# Antibody variants against bacterial ribosomal protein uL24

The site on uL24, a protein of the bacterial large ribosomal subunit, posed a problem of mixed chemistry. Its strands carried small and aliphatic residues, while the adjoining loops were rich in polar groups, proline and positive charge. An antibody Fv had to fit the former closely while replacing the water around the latter. Nothing was measured: all structures and effects on binding were computed.

Target: MRRIRKGDAVAVISGAHKGATGKVLEVLVAKNRVRIEGVATVKRHLKPGRDQKVPQGGIIEKFGTIHMSNVLPIDPSTNKPTRVGFKTLEDGRKVRIAKRSGETLAE

Starting Fv: VH: QITLKESGPTLVKPTQTLTLTCTFSGFSLSTDVVGISWIRQPPGKALEWLALILFNDRKFNNPSLKSRLTVTKDTSKNQVVLTMTNMDPVDTATYYCARIHPVYGLDYWGQGTLVTVSS VL: DIQMTQSPSSLSTSVGDRVTITCRASQGIENYLAWYQQKPGKAPKLLIYEASSLQSGVASRFSGSGSGTDFTFTISSLQPEDVATYFCQQGYKGLYTFGQGTKLEIK

This is the structural model for those sequences.
């Protein structure tokens, strides 16, 4: 079961982008990395016709990736970054919990 | 550029309800993982935290005042509203709104507004 | 309710001197402590977060240390523009309490 999921509110707790927060746009499982909205912004030059979404090309902004070990989800009950635990519900489902508060993290 | 500004009445009579609006710019509660906190400071005294509301509508109130405080947000207007009931002269203070960040805490503050409670 | 005891309540010292202000929590708050500077007629300004991390744009002469219950704020070499009142603030488990402040003056 994953600590970090698409849509999570997260904080970067170490590395060059420490202190940044945002929502997870993408989880790159094979690389153990995540892409966070507004974090590690890079500019990319697109040639005309290369990308269907920007057929005229130009400069666009993309968010780089952050290693998962540098990222914690934000506990909604304290508004603080939290370590993640797992709990099995009575119906057998496993859910993520914020370890300090015991609050269930959204799925 | 991040800014916050408090607006509302500067004079309130005892027992009346105070309504203050925090208008902010340079960030959004729809896209940013932050919140708005209300803090007050009686003249010459310590700061006192009142309440906060987060981007996901989660709310926290100072337990000693919680029955008197209501905080709401209008994300489309970049506004947060504090309502405080049953005002008393001891509630005379400068009222601030500030951004609350999950890592940094209260990282940006408004200029404050003095609210005087008297007959 | 966590009480924050700040000392001294006022301090008068000379430009270039080292300034030390302490803050004690009535119970353990880990590193959930911040330091603020408030100049007369102005809103507080965040200087230190997580007990020891310097906020962006804050001069390096400011520092913080401590964890648990005992915390120290230091100005390594006092400058004229540092005349202000300084507050500590705990944010443990989603509730917030400020110290009573230390008024710093230059003699």
């Amino acid at each position: 079961m994953r600590r970090i999921r698409k849509g999570d509110a997260v904080a970067v707790i170490s590395g060059a982008h420490k202190g940044a927060t945002g929502k997870v746009l993408e989880v790159l499982v094979a690389k153990n990395r995540v892409r966070i909205e507004g974090v590690a912004t890079v500019k990319r030059h697109l040639k005309p016709g290369r990308d269907q979404k920007v057929p005229q090309g130009g400069i666009i902004e993309k968010f780089g990736t952050i290693h998962m070990s540098n990222v914690l989800p934000i506990d909604p009950s304290t508004n603080k970054p939290t370590r993640v635990g797992f709990k099995t519900l009575e119906d057998g489902r496993k859910v993520r919990i914020a370890k300090r508060s015991g609050e269930t993290l959204a799925e | 550029q991040i800014t916050l500004k408090e607006s509302g009445p500067t004079l309130v009579k005892p027992t009346q309800t105070l309504t203050l609006t925090c208008t902010f710019s340079g960030f959004s509660l729809s896209t940013d993982v932050v919140g708005i906190s209300w803090i007050r400071q009686p003249p010459g005294k310590a700061l006192e935290w009142l309440a906060l509301i987060l981007f996901n509508d989660r709310k926290f109130n100072n337990p000693s005042l919680k029955s008197r405080l209501t905080v709401t947000k209008d994300t489309s207007k970049n506004q947060v509203v504090l309502t405080m009931t049953n005002m008393d002269p001891v509630d005379t203070a400068t009222y601030y709104c500030a951004r609350i960040h999950p890592v940094y805490g209260l990282d940006y503050w408004g200029q404050g507004t003095l609210v005087t409670v008297s007959s | 309710d966590i009480q924050m005891t700040q000392s001294p309540s006022s301090l008068s010292t000379s430009v270039g001197d080292r300034v030390t202000i302490t803050c004690r929590a009535s119970q353990g708050i880990e590193n959930y402590l911040a330091w603020y500077q408030q100049k007369p007629g102005k809103a507080p300004k965040l200087l230190i977060y997580e007990a020891s991390s310097l906020q962006s744009g804050v001069a390096s002469r400011f520092s913080g240390s401590g964890s648990g219950t005992d915390f120290t704020f230091t100005i390594s070499s006092l400058q004229p523009e540092d005349v202000a009142t300084y507050f500590c603030q705990q944010g443990y488990k989603g509730l917030y309490t400020f110290g009573q402040g230390t008024k710093l003056e230059i003699k």

Numbering is sequential along each chain, and residues without a heavy-chain or light-chain label belong to the target. Each mutant was made from the incumbent, the best design up to that point.

## Mutant 1

The heavy chain received glutamate in place of Asp32, which had no steady contact, and serine in place of Arg58, which hydrogen-bonded to the target's Pro76 backbone and lay against its Ser77. With these changes, predicted engagement was worse than the incumbent's, and both were dropped. The glutamate found no partner and the serine only grazed Pro76, probably being too short to hold that loop.

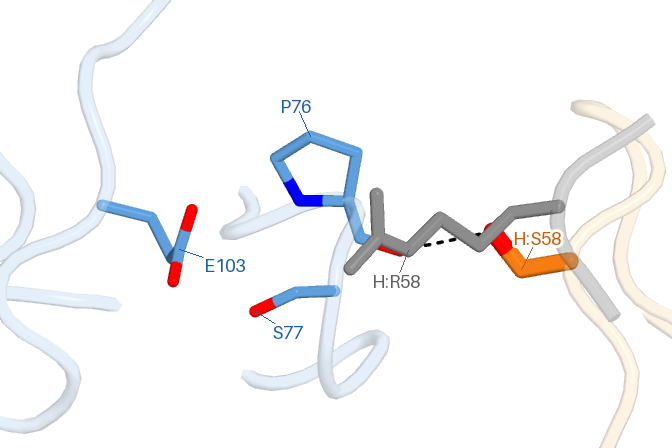
Serine (orange) in place of heavy-chain Arg58 (gray), with target Pro76, Ser77 and Glu103 (blue). The close-ups each come from a single predicted structure, whose polar contacts are dashed; the description keeps to bonds found in a majority of the models.

## Mutant 2

This mutant had aspartate in place of heavy-chain His101, isoleucine in place of heavy-chain Val103 and arginine in place of light-chain Lys93. The histidine had brushed Gly19 and Thr21, the valine had rested on Gly19, and the lysine had grazed Thr78. Taken together, the changes appeared to disfavor predicted binding strongly and were discarded. No reliable pose emerged, although a carboxylate near the uncharged Gly19 and Thr21 may have been costly to desolvate.

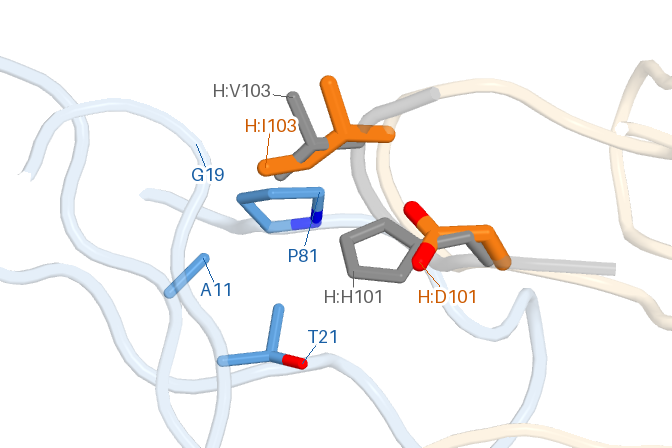
Aspartate and isoleucine in place of heavy-chain His101 and Val103, with Gly19 and Thr21.

## Mutant 3

Tyrosine went in place of both heavy-chain Phe60, which touched Ser77, and heavy-chain Pro102, which nestled against Thr21, Ile74 and Asn79. After these changes, the binder showed a large predicted loss in affinity, and the incumbent stood. The complex could not be modelled confidently; a bulky ring may have crowded the proline's site.

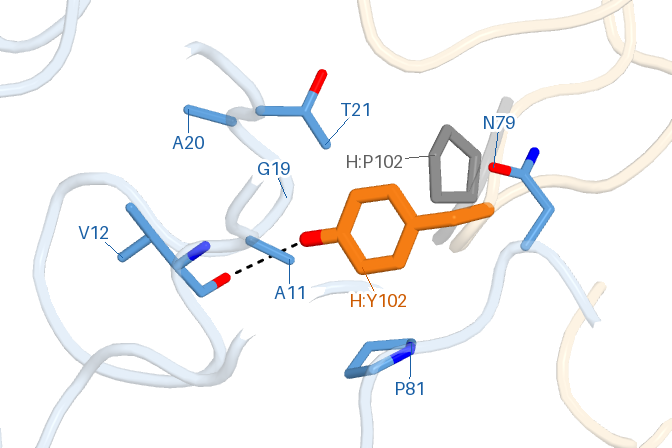
Tyrosine in place of heavy-chain Pro102, with Ala11, Gly19, Thr21 and Asn79.

## Mutant 4

Serine in place of heavy-chain Val33 accompanied leucine in place of heavy-chain Tyr104 and tryptophan in place of light-chain Tyr32. The valine had covered Ala9, Thr21, Gly22 and Ile74; the first tyrosine had touched Gly19, and the second Lys80 and Arg100. Benchmarked against the incumbent, the mutant ranked far lower for computed binding and was dropped. With no dependable structure, blame could not be assigned.

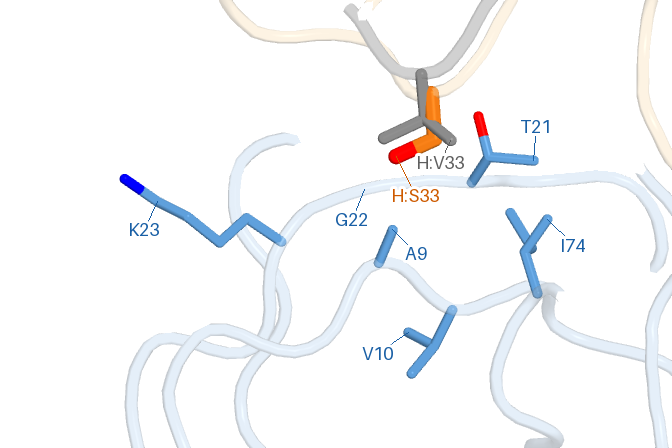
Serine in place of heavy-chain Val33, with Ala9, Thr21, Gly22 and Ile74.

## Mutant 5

Asparagine went in place of heavy-chain Pro102, the neighbor of Thr21, Ile74 and Asn79, and lysine in place of light-chain Glu30, the salt-bridge partner of Arg100. Relative to the incumbent, this mutant was expected to bind far worse and was discarded. Its pose was uncertain, but lost proline packing and repulsion from Arg100 were both plausible causes.

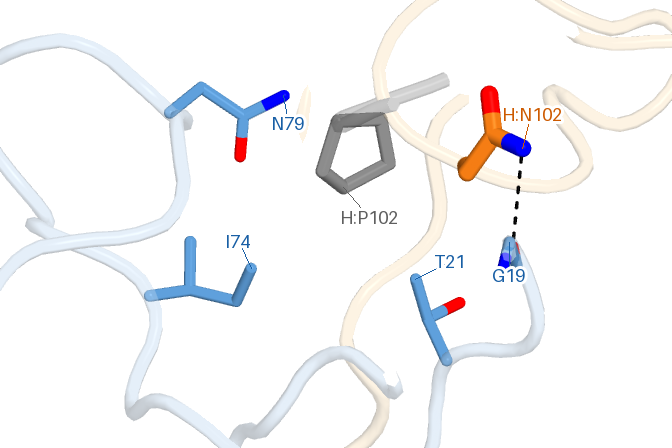
Asparagine in place of heavy-chain Pro102, with Thr21, Ile74 and Asn79.

## Mutant 6

Serine stood in place of heavy-chain Thr31, which skimmed Glu37, and tyrosine in place of heavy-chain Leu54, which leaned on Asn79. With this pair, modelled engagement was far worse than the incumbent's, so neither was kept. No trustworthy pose resulted; the tyrosine may have been too large beside Asn79.

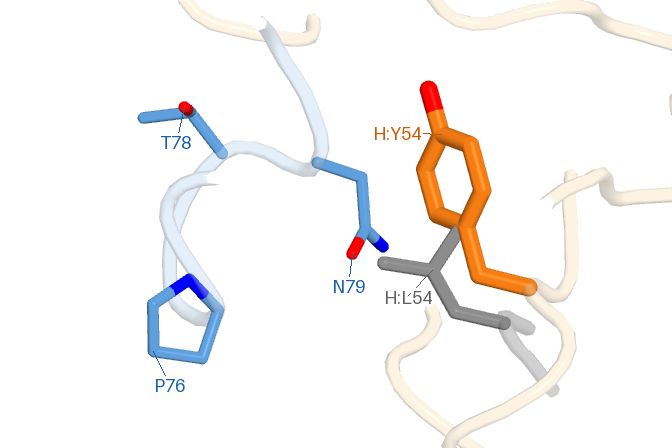
Tyrosine in place of heavy-chain Leu54, with Pro76, Thr78 and Asn79.

## Mutant 7

This mutant carried arginine in place of heavy-chain Val34, tryptophan in place of light-chain Tyr32 and glycine in place of light-chain Lys93. The valine had lacked steady contact, the tyrosine had met Lys80 and hydrogen-bonded to Arg100, and the lysine had brushed Thr78. Together, the changes appeared to disfavor computed binding heavily and were rejected. As in mutant 4, the pose was unresolved, casting suspicion on the shared tryptophan without isolating it.

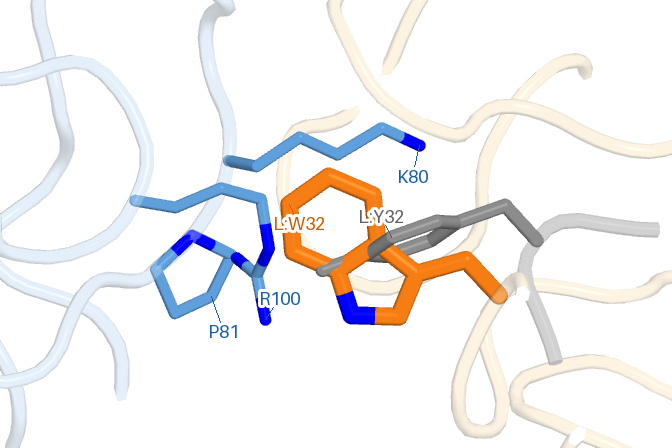
Tryptophan in place of light-chain Tyr32, with Lys80, Pro81 and Arg100.

## Mutant 8

Glycine went in place of heavy-chain Val33, which covered Ala9, Thr21, Gly22 and Ile74, and lysine in place of heavy-chain Phe60, which touched Ser77. After these changes, the binder showed a predicted gain in affinity and became the incumbent.

The glycine backbone hydrogen-bonded to Asn79, and the lysine to the Ser77 backbone. Heavy-chain Asp32 settled against Ala9 and Gly22 and made a backbone hydrogen bond to Thr21, although heavy-chain Pro102 lost Asn79. Removing the branched valine may have let its loop approach the strands, but either change could have supplied the gain.

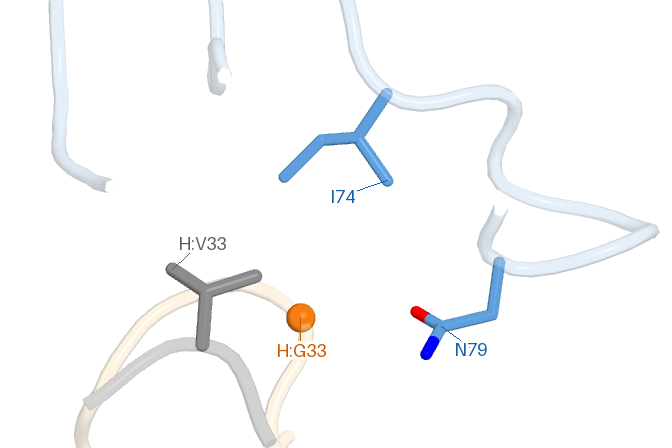
Glycine in place of heavy-chain Val33, with Ile74 and Asn79, the old binder overlaid on the new pose.

## Mutant 9

Glycine in place of heavy-chain Asn56 came with asparagine in place of light-chain Lys93; the old residues had only grazed Pro76 and Thr78, respectively. Benchmarked against the incumbent, the mutant ranked far lower for predicted binding and was dropped. The glycine made no steady contact, while the new asparagine still grazed Thr78. Despite fresh packing elsewhere against Ala9 and Asn79, heavy-chain Asp32 lost Ala9, Gly22 and a salt bridge to Lys23, suggesting an indirect shift in the loops.

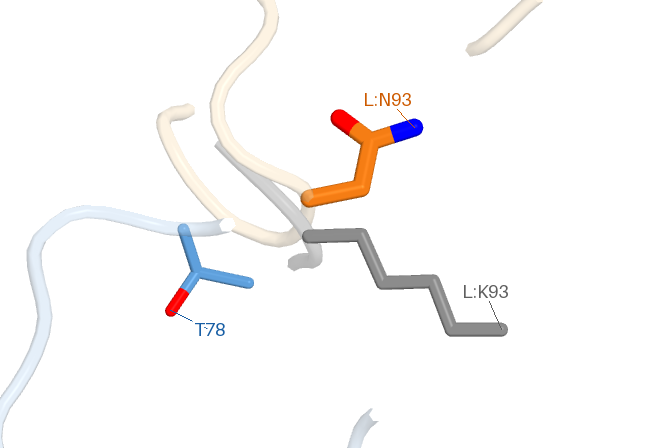
Asparagine in place of light-chain Lys93, with Thr78.

## Mutant 10

Alanine went in place of light-chain Tyr49, a framework residue that lay against Lys18 and hydrogen-bonded to it. Relative to the incumbent, the mutant was predicted to bind worse, so tyrosine stayed. Alanine made no lasting contact, presumably because it offered neither a ring for the lysine's methylenes nor a hydroxyl for hydrogen bonding.

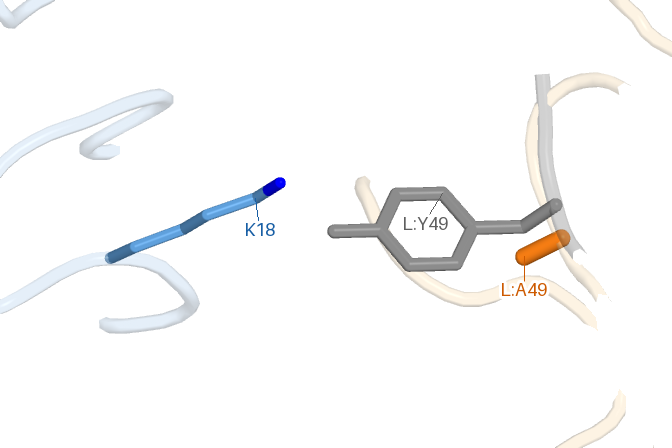
Alanine in place of light-chain Tyr49, with Lys18.

## Mutant 11

Methionine went in place of heavy-chain Val34, which had no steady target contact. With methionine there, predicted engagement was better than the incumbent's, and the change was carried forward. It only brushed Thr21, while heavy-chain Phe55 gained packing against Ala9. The benefit may therefore have come from repositioning neighboring residues.

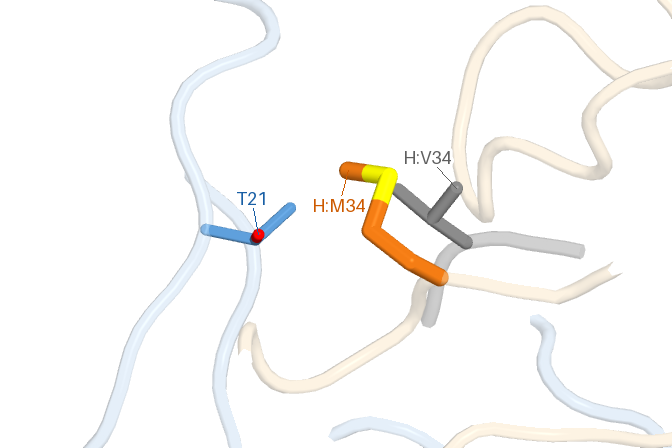
Methionine in place of heavy-chain Val34, with Thr21.

## Mutant 12

Serine went in place of heavy-chain Tyr104, which rested on Gly19 and hydrogen-bonded to the Lys18 backbone. Taken on its own, the change appeared to disfavor modelled binding strongly and was rejected. Serine held neither contact, heavy-chain Phe55 left Ala9, and light-chain Tyr49 lost its hydrogen bond to Lys18. The ring probably both covered the backbone exposed at glycine and steadied the wider interface.

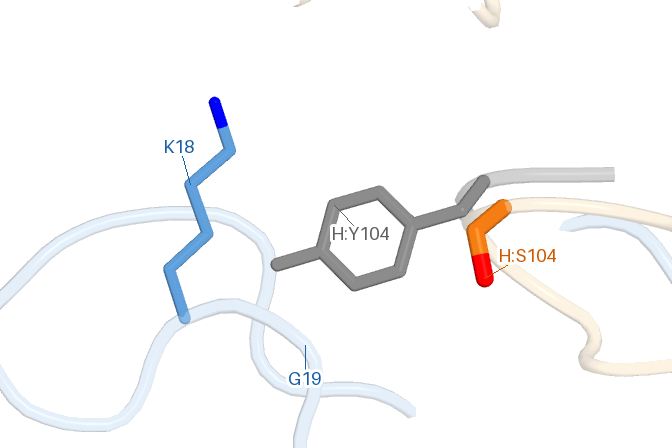
Serine in place of heavy-chain Tyr104, with Lys18 and Gly19.

## Mutant 13

The heavy chain received isoleucine in place of Thr31, lysine in place of Arg58 and leucine in place of His101. On the target, the threonine had skimmed Thr21, the arginine had held Pro76 and paired with Glu103, and the histidine had lain against Gly19, hydrogen-bonding to its backbone. After these changes, predicted affinity fell steeply, and the incumbent stood. The Fv adopted a different pose, with isoleucine against Glu61 and Phe63, leucine grazing Leu25 and lysine unengaged. Losing polar anchors plausibly released the original orientation.

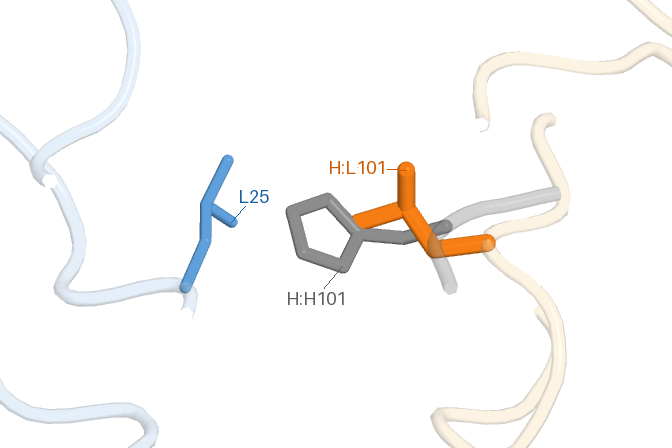
Leucine in place of heavy-chain His101, with Leu25, the old binder overlaid on the new pose.

## Mutant 14

Asparagine in place of heavy-chain Thr31 accompanied glutamate in place of heavy-chain Asp32 and aspartate in place of light-chain Tyr32. The threonine had skimmed Thr21; the old aspartate had held Ala9, Thr21, Gly22 and Lys23; the tyrosine had met Lys80 and Arg100. Benchmarked against the incumbent, the mutant ranked higher for predicted binding and replaced it.

The new aspartate formed salt bridges with Lys80 and Arg100, light-chain Tyr92 packed against Arg100, and heavy-chain Lys60 added a hydrogen bond to Ser77. The asparagine was unengaged, and the glutamate kept its predecessor's contacts except the Lys23 salt bridge. Charge complementarity in the light chain was a likely, though unisolated, explanation.

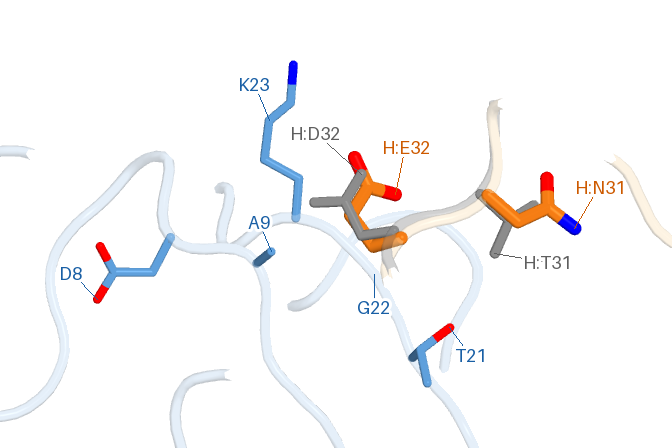
Asparagine and glutamate in place of heavy-chain Thr31 and Asp32, with Ala9, Thr21, Gly22 and Lys23.

## Mutant 15

This mutant had serine in place of heavy-chain Glu32, aspartate in place of heavy-chain His101 and tyrosine in place of light-chain Asp32. The old residues had engaged the strands around Gly22, the Gly19 backbone and the Lys80–Arg100 pair, respectively. Relative to the incumbent, it was expected to bind far worse and was discarded. The pose was indeterminate, as in mutant 2, which shared the histidine change; forfeited salt bridges may also have contributed.

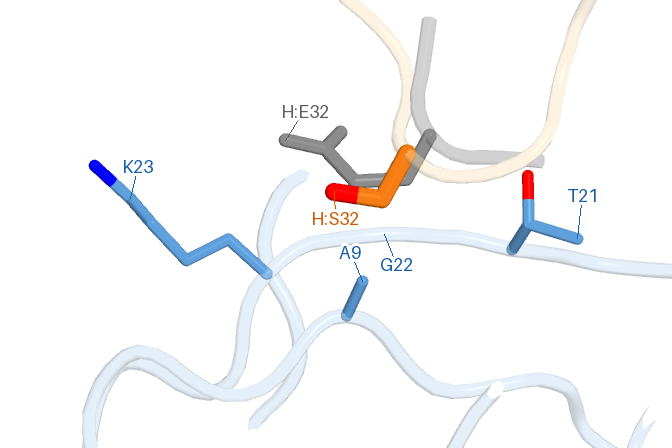
Serine in place of heavy-chain Glu32, with Ala9, Thr21, Gly22 and Lys23.

## Mutant 16

Glutamine went in place of heavy-chain Glu32, which held Ala9, Thr21, Gly22 and Lys23, and aspartate in place of light-chain Gly91, which brushed Lys80 and Arg100. With these changes, predicted engagement was about as good as the incumbent's, and neither was adopted. Glutamine preserved the glutamate's contacts, suggesting that charge was dispensable there. The aspartate paired with Lys80 and light-chain Lys93 hydrogen-bonded to the Arg100 backbone. However, Arg100 lost its salt bridge with light-chain Glu30 and its packing with light-chain Tyr92, perhaps cancelling the gains.

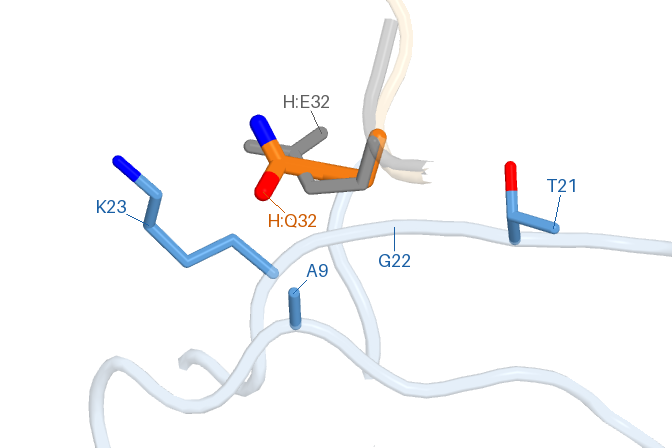
Glutamine in place of heavy-chain Glu32, with Ala9, Thr21, Gly22 and Lys23.

## What the predictions favored

Mutant 14 was best overall, with a confidently modelled interface and far better predicted binding than the start. It had accumulated heavy-chain Asn31, Glu32, Gly33, Met34 and Lys60, and light-chain Asp32.

Final Fv: VH: QITLKESGPTLVKPTQTLTLTCTFSGFSLSNEGMGISWIRQPPGKALEWLALILFNDRKKNNPSLKSRLTVTKDTSKNQVVLTMTNMDPVDTATYYCARIHPVYGLDYWGQGTLVTVSS VL: DIQMTQSPSSLSTSVGDRVTITCRASQGIENDLAWYQQKPGKAPKLLIYEASSLQSGVASRFSGSGSGTDFTFTISSLQPEDVATYFCQQGYKGLYTFGQGTKLEIK

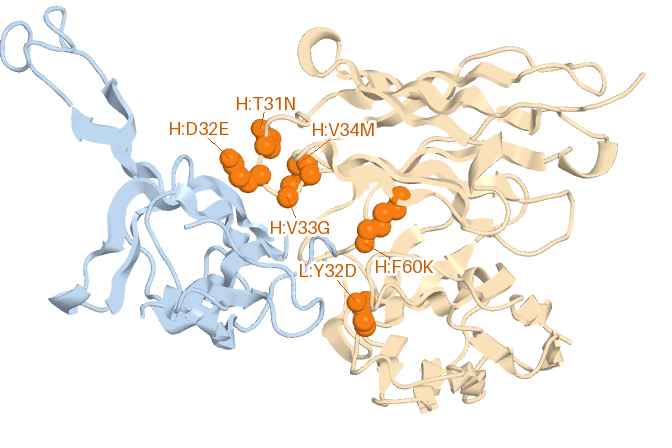
The final complex, with the target pale blue, the binder pale orange and side chains that differ from the start as orange spheres.

Along the strands, the predictions favored close backbone contact, with glutamate or glutamine at heavy-chain 32, glycine next to it and methionine at heavy-chain 34. Heavy-chain His101 and Tyr104 supplied hydrogen-bonding rings at Gly19, heavy-chain Pro102 fitted against Thr21 and Ile74, and light-chain Tyr49 held Lys18.

At the loops, they favored long hydrogen-bond donors, heavy-chain Arg58 and Lys60, for Pro76, Ser77 and Glu103, with aliphatic heavy-chain Leu54 beside Asn79. Carboxylates at light-chain 30 and 32 matched Lys80 and Arg100, while a further acid brought no evident gain.

The clearest changes to avoid were small residues in place of heavy-chain Tyr104 or light-chain Tyr49. On the weaker evidence of combined changes, the predictions also disfavored replacing heavy-chain Leu54, Asn56, Arg58, His101 or Pro102, altering light-chain Lys93, or setting tryptophan or lysine opposite the target's basic pair.